Target, a bacterial HotDog ACOT-type domain-containing protein: MEPIVSVTQHLVKSEDLNHHGTLYAGRTAEWFVEAGFIATAKVVPPEQIVCLQIHGMSFTSPVRRGEIVTFKGKVILTGKSRLITFVEMSASDRPVVKGFITFVNVNAEGKPLPHGVTIEPVTPEDIALQEEARKL

Starting nanobody (VHH): QVQLQESGGGLVQAGGSLRLSCKASGITFPFFFTTWYRQAPGKERELVALITSSGSILTVDSVKGRFTISRDNVQNTVYLEMNNLKPEDTAVYYCNAKQFGAVESYWGQGTQVTVSS

Predicted complex (target, then binder):
């Protein structure tokens, strides 16, 4: 299947800020992982998803109260039971965070379960992302 | 421990509305993803809508614009507001709650929704 883009958005409120008045990194990480989960839930049942690894997050600029953050997520590579999801966040159209998350499709006992999904990227950008994901 | 109780199902004419509730009890966990599923006779269970702990939402295309998932954290209840109901929406509706990172999840017993012409 082709990669399916999932989009989520949040308004940055006072309750989301650290004491410096910028978006708290922990809140960003929560939203980041949830965006990856939602994108993966478009491919496999949500109750079968377990997060195995967050491959890292780099914060390139601060985000302030009143900005709208946009997360885009898509499953970009699969193994037998694994799904690698790419997530990127922008604030006011400015890129801020990106990274990969590995999820596993599991049965009711928590054991890896084959999902039968294959991701076939068509755009140069998605092909490059998939090649990057293969190195994880 | 954690128990989920669905309510609000029933018989309704096509074009009508219902509001399903999933009330949790025994909750000591601050962090749940809650999912509504449905299962029609002779069909596999299918995802309808999901809401995360932070309030992010996934709604499947077949019900988008007609069904709305929401949560009331004070009442510890998740809702599925169903409008413009069609006969193909007839099913048993289940809620499922899962803490992020956990293997185990919790299911309610289901509530029947029947849409007639």
């Amino acid at each position: 299947m082709e990669p399916i883009v999932s989009v989520t958005q949040h308004l940055v409120k006072s309750e989301d800020l650290n004491h410096h008045g910028t978006l708290y990194a922990g809140r960003t990480a929560e939203w980041f992982v949830e965006a990856g989960f939602i994108a993966t839930a478009k491919v496999v049942p949500p109750e079968q998803i377990v997060c195995l690894q967050i491959h890292g997050m780099s914060f390139t600029s601060p985000v302030r109260r009143g900005e709208i953050v946009t997360f885009k997520g898509k499953v970009i590579l699969t193994g037998k039971s694994r799904l690698i999801t790419f997530v990127e966040m922008s604030a006011s159209d400015r890129p801020v965070v990106k990274g990969f998350i590995t999820f596993v499709n599991v049965n009711a006992e928590g054991k890896p379960l084959p999902h039968g999904v294959t991701i076939e990227p068509v755009t140069p950008e998605d092909i490059a992302l998939q090649e990057e994901a293969r190195k994880l | 421990q954690v128990q989920l109780q669905e309510s609000g199902g029933g018989l309704v004419q096509a074009g009508g509305s219902l509001r399903l509730s999933c009330k949790a009890s025994g909750i000591t966990f601050p962090f749940f993803f809650t999912t509504w599923y449905r299962q029609a006779p002779g069909k596999e269970r299918e995802l309808v809508a999901l809401i995360t702990s932070s309030g992010s939402i996934l709604t499947v295309d077949s019900v988008k614009g007609r069904f709305t998932i929401s949560r009331d954290n004070v009442q510890n209840t998740v809702y599925l507001e169903m409008n413009n109901l069609k006969p193909e929406d007839t099913a048993v509706y289940y809620c499922n709650a899962k803490q992020f990172g956990a293997v185990e999840s919790y299911w309610g017993q289901g509530t029947q929704v029947t849409v007639s012409s």

The site centres on a helical stretch of the target that presents the acidic Glu30 and Glu34, the hydrophobic Val33, Phe37 and Ile38, and then Ala41 and Lys42. Pro46 and Glu47 lie just beyond it, and neighbouring strands contribute His10, Ile49, Val50 and Cys51. The starting nanobody sets CDR2 against the helix and His10, and reaches Phe37 with both CDR1 and CDR3. Its framework residues Tyr37, Leu47 and Trp107 cover the area around target Pro46 and Glu47.

All the structures and binding effects here are computer predictions, with nothing measured in the lab. Numbering runs sequentially along each chain, without an antibody scheme. Each mutant is built on and compared with the parent sequence, meaning the best design up to that point.

F33D is predicted to bind far more weakly. In the parent sequence, Phe33 of CDR1 rests against target Phe37, and with Asp there the complex has no reliable pose. The mutation trades an aromatic partner for a small charged group, close to the target's acidic Glu34. Losing the ring contact and burying a carboxylate are both plausible costs, so Phe33 stays.

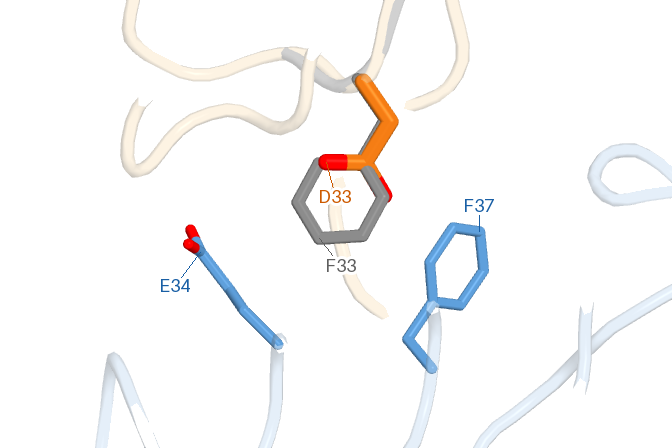
F33D overlaid on the earlier design's pose, with the old side chain in gray, the new one in orange, and target Glu34 and Phe37 in blue. In every panel, a dashed line is a polar contact in that particular model; the discussion ignores those that don't recur across predictions.

F29L is predicted to bind more tightly. Neither Phe nor Leu at this CDR1 position keeps up a contact with the target, and the only change elsewhere is that binder Lys98 loses its hydrogen bond to the backbone of target Glu47. The contacts don't explain the gain, although a smaller side chain might let the loop settle differently. F29L goes into the parent sequence.

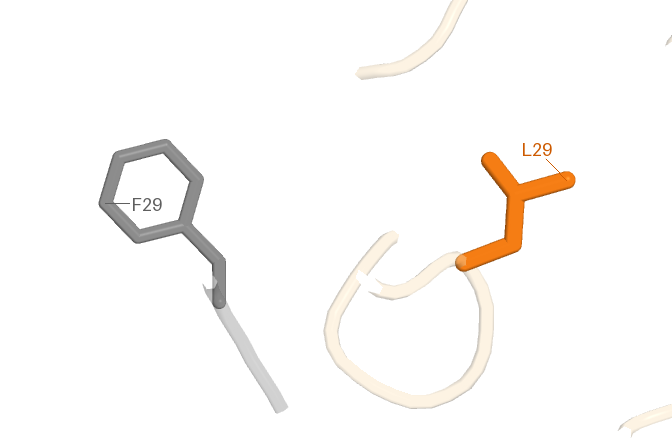
F29L with the old binder overlaid on the new pose and no target residue near enough to show.

A102I brings a large predicted loss. Ala102 in CDR3 only grazes target Val50, and the Ile mutant cannot be placed on the target with confidence. Ile branches right next to the backbone, which could restrict the shapes the loop can take, but that is a guess without a pose to inspect. The mutation is dropped.

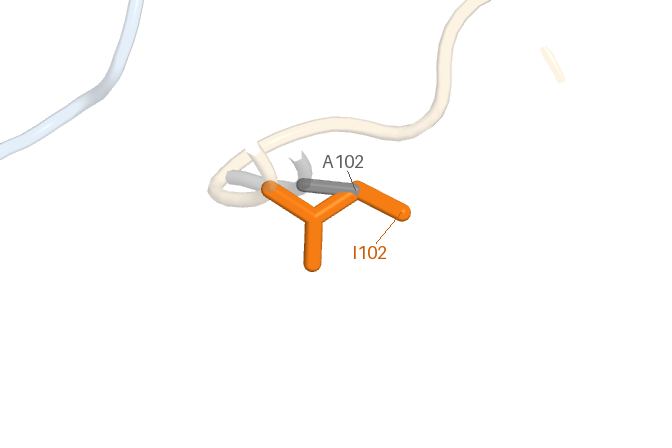
Position 102 in A102I, with no target residue within drawing range.

L58F is predicted to weaken binding. Leu58 in CDR2 nestles against Ile38, Ala41 and Lys42 of the target helix. The mutant docks differently, with Phe58 lying against target Ile127 and Glu131 instead. A broad, rigid ring probably fits the original spot less well than Leu does, and the parent sequence keeps Leu58.

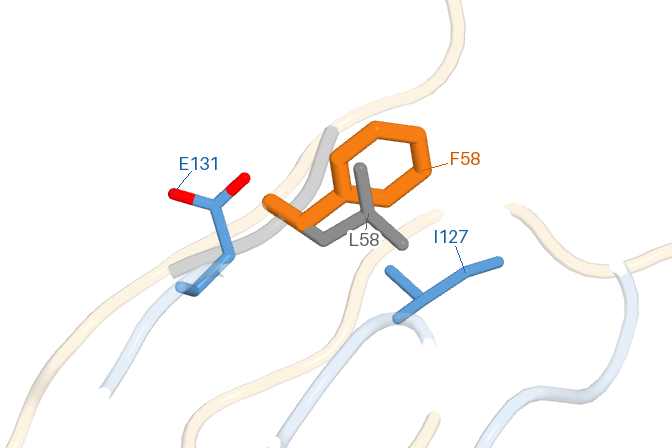
L58F beside target Ile127 and Glu131, with the old binder overlaid on the new pose.

With S56G, predicted binding is much weaker. Ser56 in CDR2 forms a hydrogen bond with target His10, whereas the Gly mutant yields no dependable pose. Gly removes the hydroxyl and also makes the backbone more flexible, and either change could unsettle this part of the loop. Ser56 is retained.

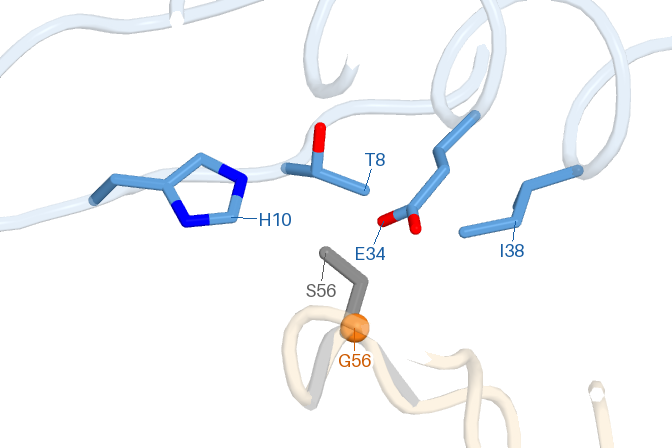
S56G overlaid on the earlier design's pose, near target Thr8, His10, Glu34 and Ile38.

T52V is predicted to bind far worse. Thr52, also in CDR2, makes a hydrogen bond to target Glu34 while lying against both Glu34 and Ile38. With Val, no convincing complex emerges. The comparison is informative because Val has nearly the shape of Thr, with a methyl in place of the hydroxyl. That points to the hydroxyl as the important feature, presumably because Glu34 needs a polar partner once the binder covers it. Thr52 stays.

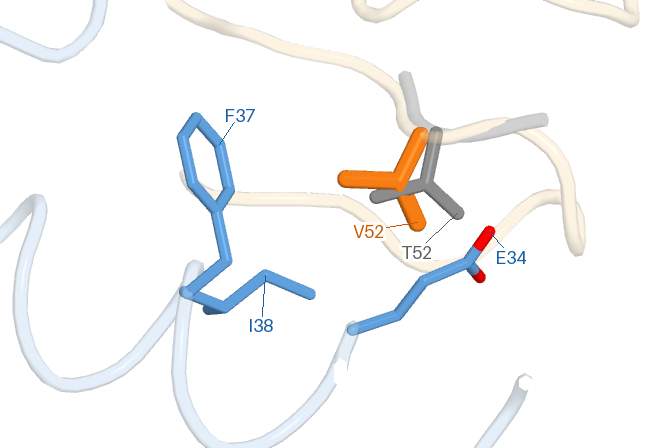
T52V alongside target Glu34, Phe37 and Ile38.

L50F gives a large predicted loss. Leu50 of CDR2 fits against target Phe37 and Pro46, and the Phe mutant has no well-defined docking position. Both side chains are hydrophobic, so shape is the likelier problem. There may simply be too little room for a ring in the middle of the interface, and the mutation is not kept.

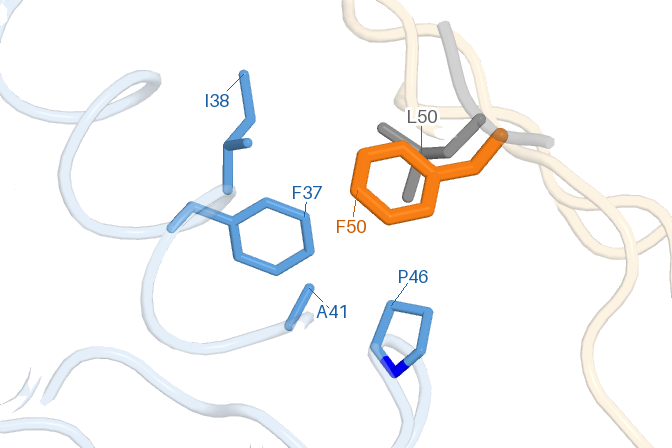
L50F with target Phe37, Ile38, Ala41 and Pro46 around it.

P30R is predicted to bind much more tightly. Position 30 in CDR1 makes no lasting target contact as either Pro or Arg. The visible changes are in CDR2, where binder Ser54 now lies against target Glu30 and binder Ser56 adds a hydrogen bond to target Glu34. The effect therefore looks indirect. Removing Pro may free the CDR1 backbone, and a positive charge may suit the acidic helix at a distance, but this mutant can't separate the two ideas. The parent sequence now carries F29L/P30R.

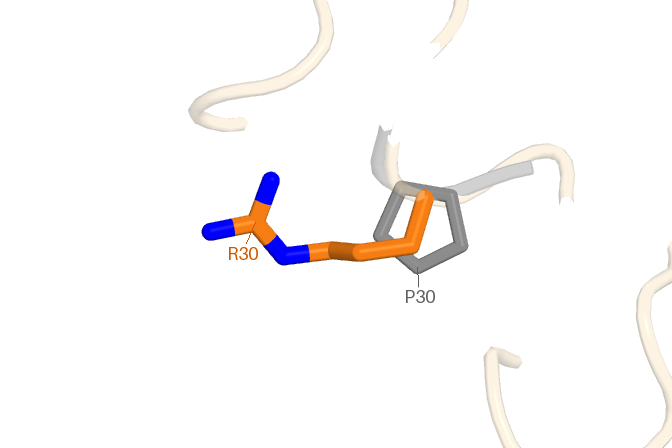
Position 30 in P30R, with no target residue close enough to appear.

Q99E leaves predicted binding about the same. This CDR3 residue has no persistent contact with the target before or after the mutation. An added negative charge seems to be tolerated here, probably because it stays clear of the interface. With no advantage to the change, Gln99 remains.

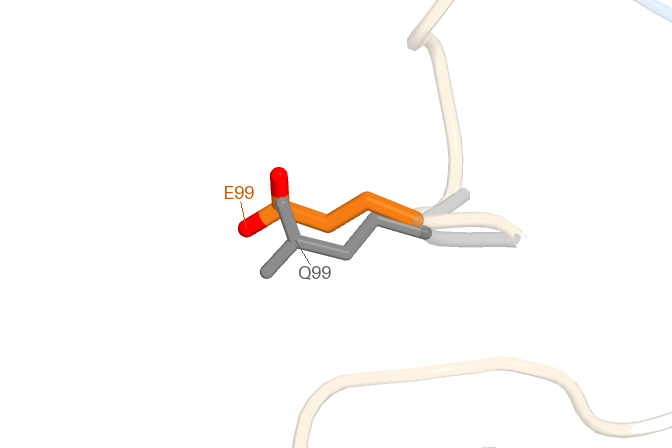
Position 99 in Q99E, with no target residue nearby to draw.

F33L is predicted to weaken binding greatly. In the current parent sequence, Phe33 lies against both Glu34 and Phe37 of the target, while Leu reaches only Phe37. The mutant also loses the contact of binder Ser54 with target Glu30, the hydrogen bond from Ser56 to target Glu34, and the packing of Lys98 against target Glu47. Taken with F33D, this suggests that being hydrophobic is not enough at position 33. The full ring probably helps seat the surrounding loops, and it is kept.

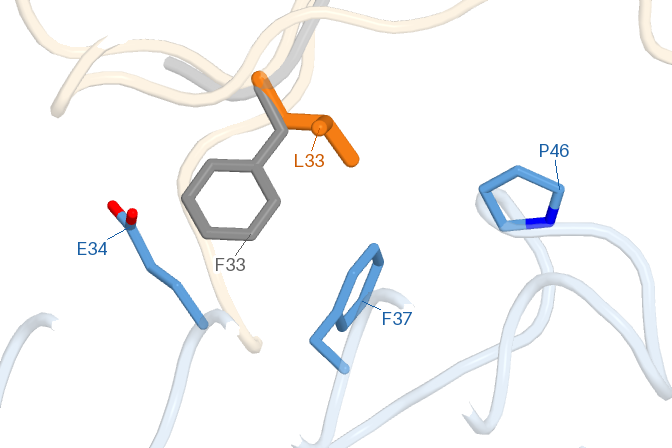
F33L facing target Glu34, Phe37 and Pro46.

S105G is predicted to bind more weakly. Ser105 in CDR3 just brushes target Glu47, and Gly makes no steady contact. Elsewhere, binder Tyr37 gains a hydrogen bond to the backbone of Glu47, and Leu50 picks up contact with target Phe37. However, binder Phe100 comes away from Phe37, Ser56 loses its bond to target Glu34, and Arg30 ends up near the like-charged target Arg27. A looser CDR3 could account for this reshuffling. Ser105 stays.

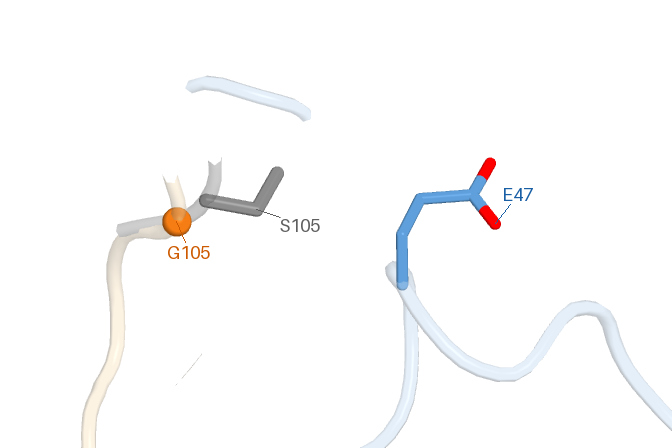
S105G next to target Glu47.

A102D produces a predicted loss. Like Ala, Asp makes only glancing contact with target Ile49 and Val50, and over in CDR2, Leu58 loses its contact with target Ala41. A carboxylate gains nothing obvious beside these nonpolar residues and may be harder to strip of water. The local contacts hardly change, so that explanation is tentative. The mutation is discarded.

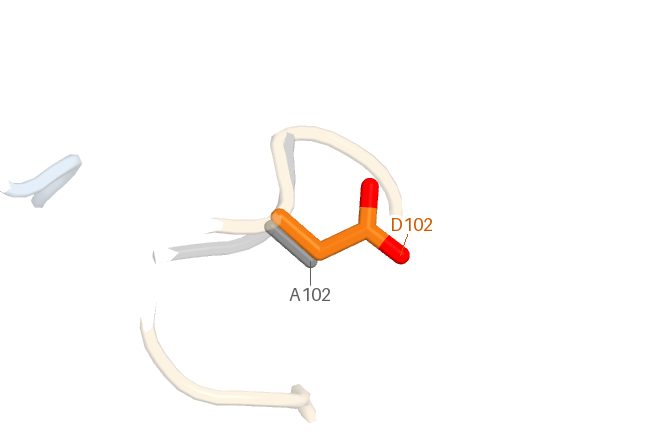
Position 102 in A102D, with no target residue close enough to include.

For N96W, predicted binding is weaker. Asn96, at the base of CDR3, scarcely reaches target Glu47, while Trp presses against both Pro46 and Glu47. Binder Tyr37 also gains the hydrogen bond to the Glu47 backbone. In exchange, Lys98 no longer lies against Glu47, Ser54 leaves target Glu30, and Ser56 loses its bond to target Glu34. The large ring seems to make its own contacts by displacing others, so Asn96 is retained.

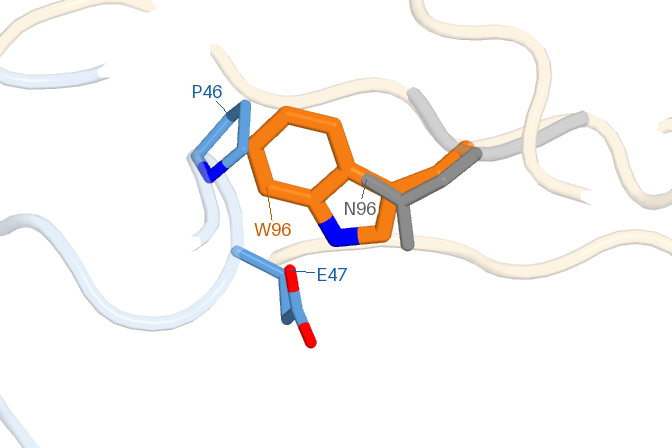
N96W beside target Pro46 and Glu47.

A102L makes essentially no difference to predicted binding. Leu skims target Ile49 and Val50 much as Ala does, and binder Lys98 gains a contact with target Pro46. Since Leu is tolerated, bulk alone is unlikely to explain the Ile result. Branching near the backbone remains a candidate, though Ile was tried on an earlier parent sequence. Ala102 stays.

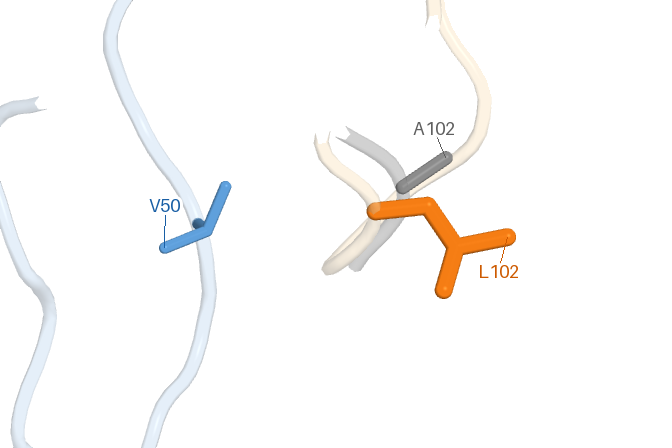
A102L near target Val50.

N96H is predicted to bind worse. His makes fuller contact with target Glu47 than Asn does, and binder Tyr37 again bonds to the Glu47 backbone. As with Trp, Lys98 loses its packing against Glu47 and Ser56 loses its bond to target Glu34. Binder Arg30 also moves close to target Arg27. Both rings tried at position 96 appear to crowd Lys98 away from Glu47, and the parent sequence keeps Asn.

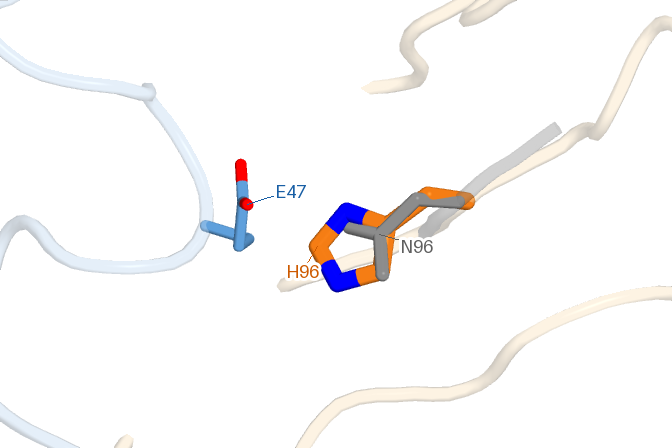
N96H adjacent to target Glu47.

S56P is predicted to bind far more weakly. In this parent sequence, Ser56 forms hydrogen bonds with both His10 and Glu34 of the target. Pro replaces them with plain packing against target Thr8 and His10, and nearby binder Ser54 loses contact with target Glu30. Gly and Pro have opposite effects on backbone flexibility, yet both lack the hydroxyl. Its loss is the simplest shared explanation, although either could also distort the turn. Ser56 is kept.

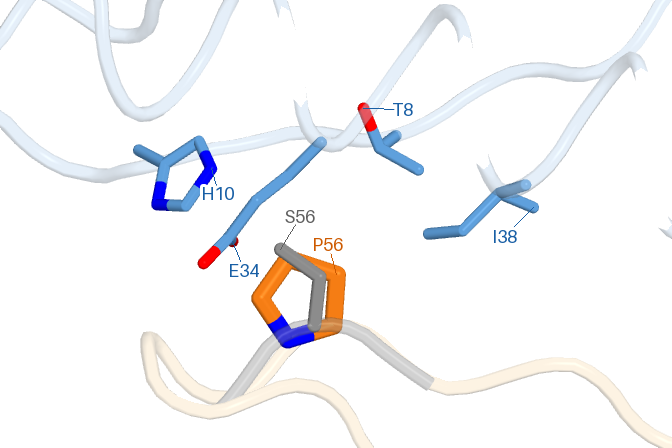
S56P among target Thr8, His10, Glu34 and Ile38.

T35S is predicted to strengthen binding. Position 35, at the end of CDR1, has only slight contact with target Pro46 as either Thr or Ser. Binder Tyr37 gains the hydrogen bond to the backbone of target Glu47, while Ser56 gives up its bond to target Glu34. Removing a methyl may let the framework settle better around Pro46 and Glu47. The same exchange of bonds appears in mutants predicted to bind worse, though, so it cannot explain the gain by itself. T35S is carried forward.

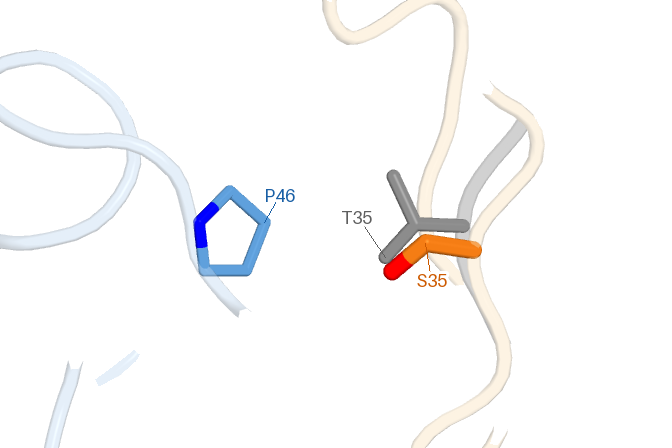
T35S next to target Pro46.

The best design overall is F29L/P30R/T35S: QVQLQESGGGLVQAGGSLRLSCKASGITLRFFFTSWYRQAPGKERELVALITSSGSILTVDSVKGRFTISRDNVQNTVYLEMNNLKPEDTAVYYCNAKQFGAVESYWGQGTQVTVSS

It is predicted to bind much more tightly than the starting nanobody, and its interface is modelled with confidence. None of its mutations makes a substantial target contact of its own, so they probably work by adjusting how the existing interface sits.

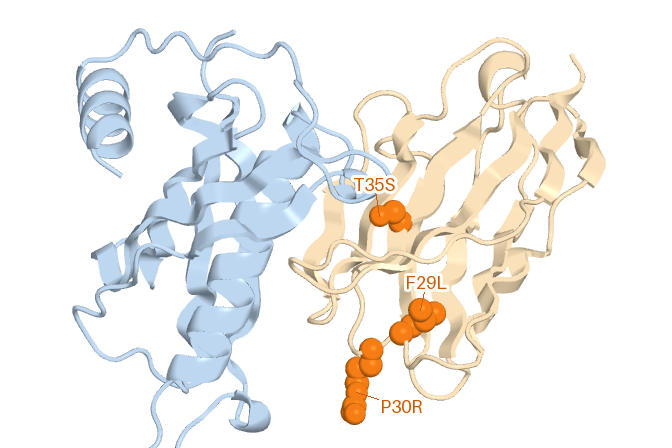
The final complex, with the target in pale blue, the binder in pale orange, and the side chains that differ from the start as orange spheres.

For this target, the predictions favor a closely fitted hydrophobic core around its Phe37. That means an aromatic ring at binder position 33 and Leu at 50, with Leu58 further along the helix against target Ala41 and Lys42. Binder Phe100 completes the core against target Val33, Phe37, Cys51 and Phe103, although no mutant tests it. Beside the core, the predictions favor small hydroxyl side chains in CDR2, with Thr52, Ser53 and Ser54 bonding to target Glu34 and Ser56 to target His10. The mutants support this directly at 52 and 56.

Around target Pro46 and Glu47, the modelled interface uses binder Tyr37, Leu47, Lys98 and Trp107, all likewise unmutated, and the predictions prefer compact neighbours in Ser35 and Asn96. Away from direct contact, they favor Leu29 and Arg30. The changes to avoid, going by the predictions, are removing the ring at 33 or the hydroxyl at 52 or 56, adding rings at 50, 58 or 96, putting Ile or Asp at 102, and putting Gly at 105.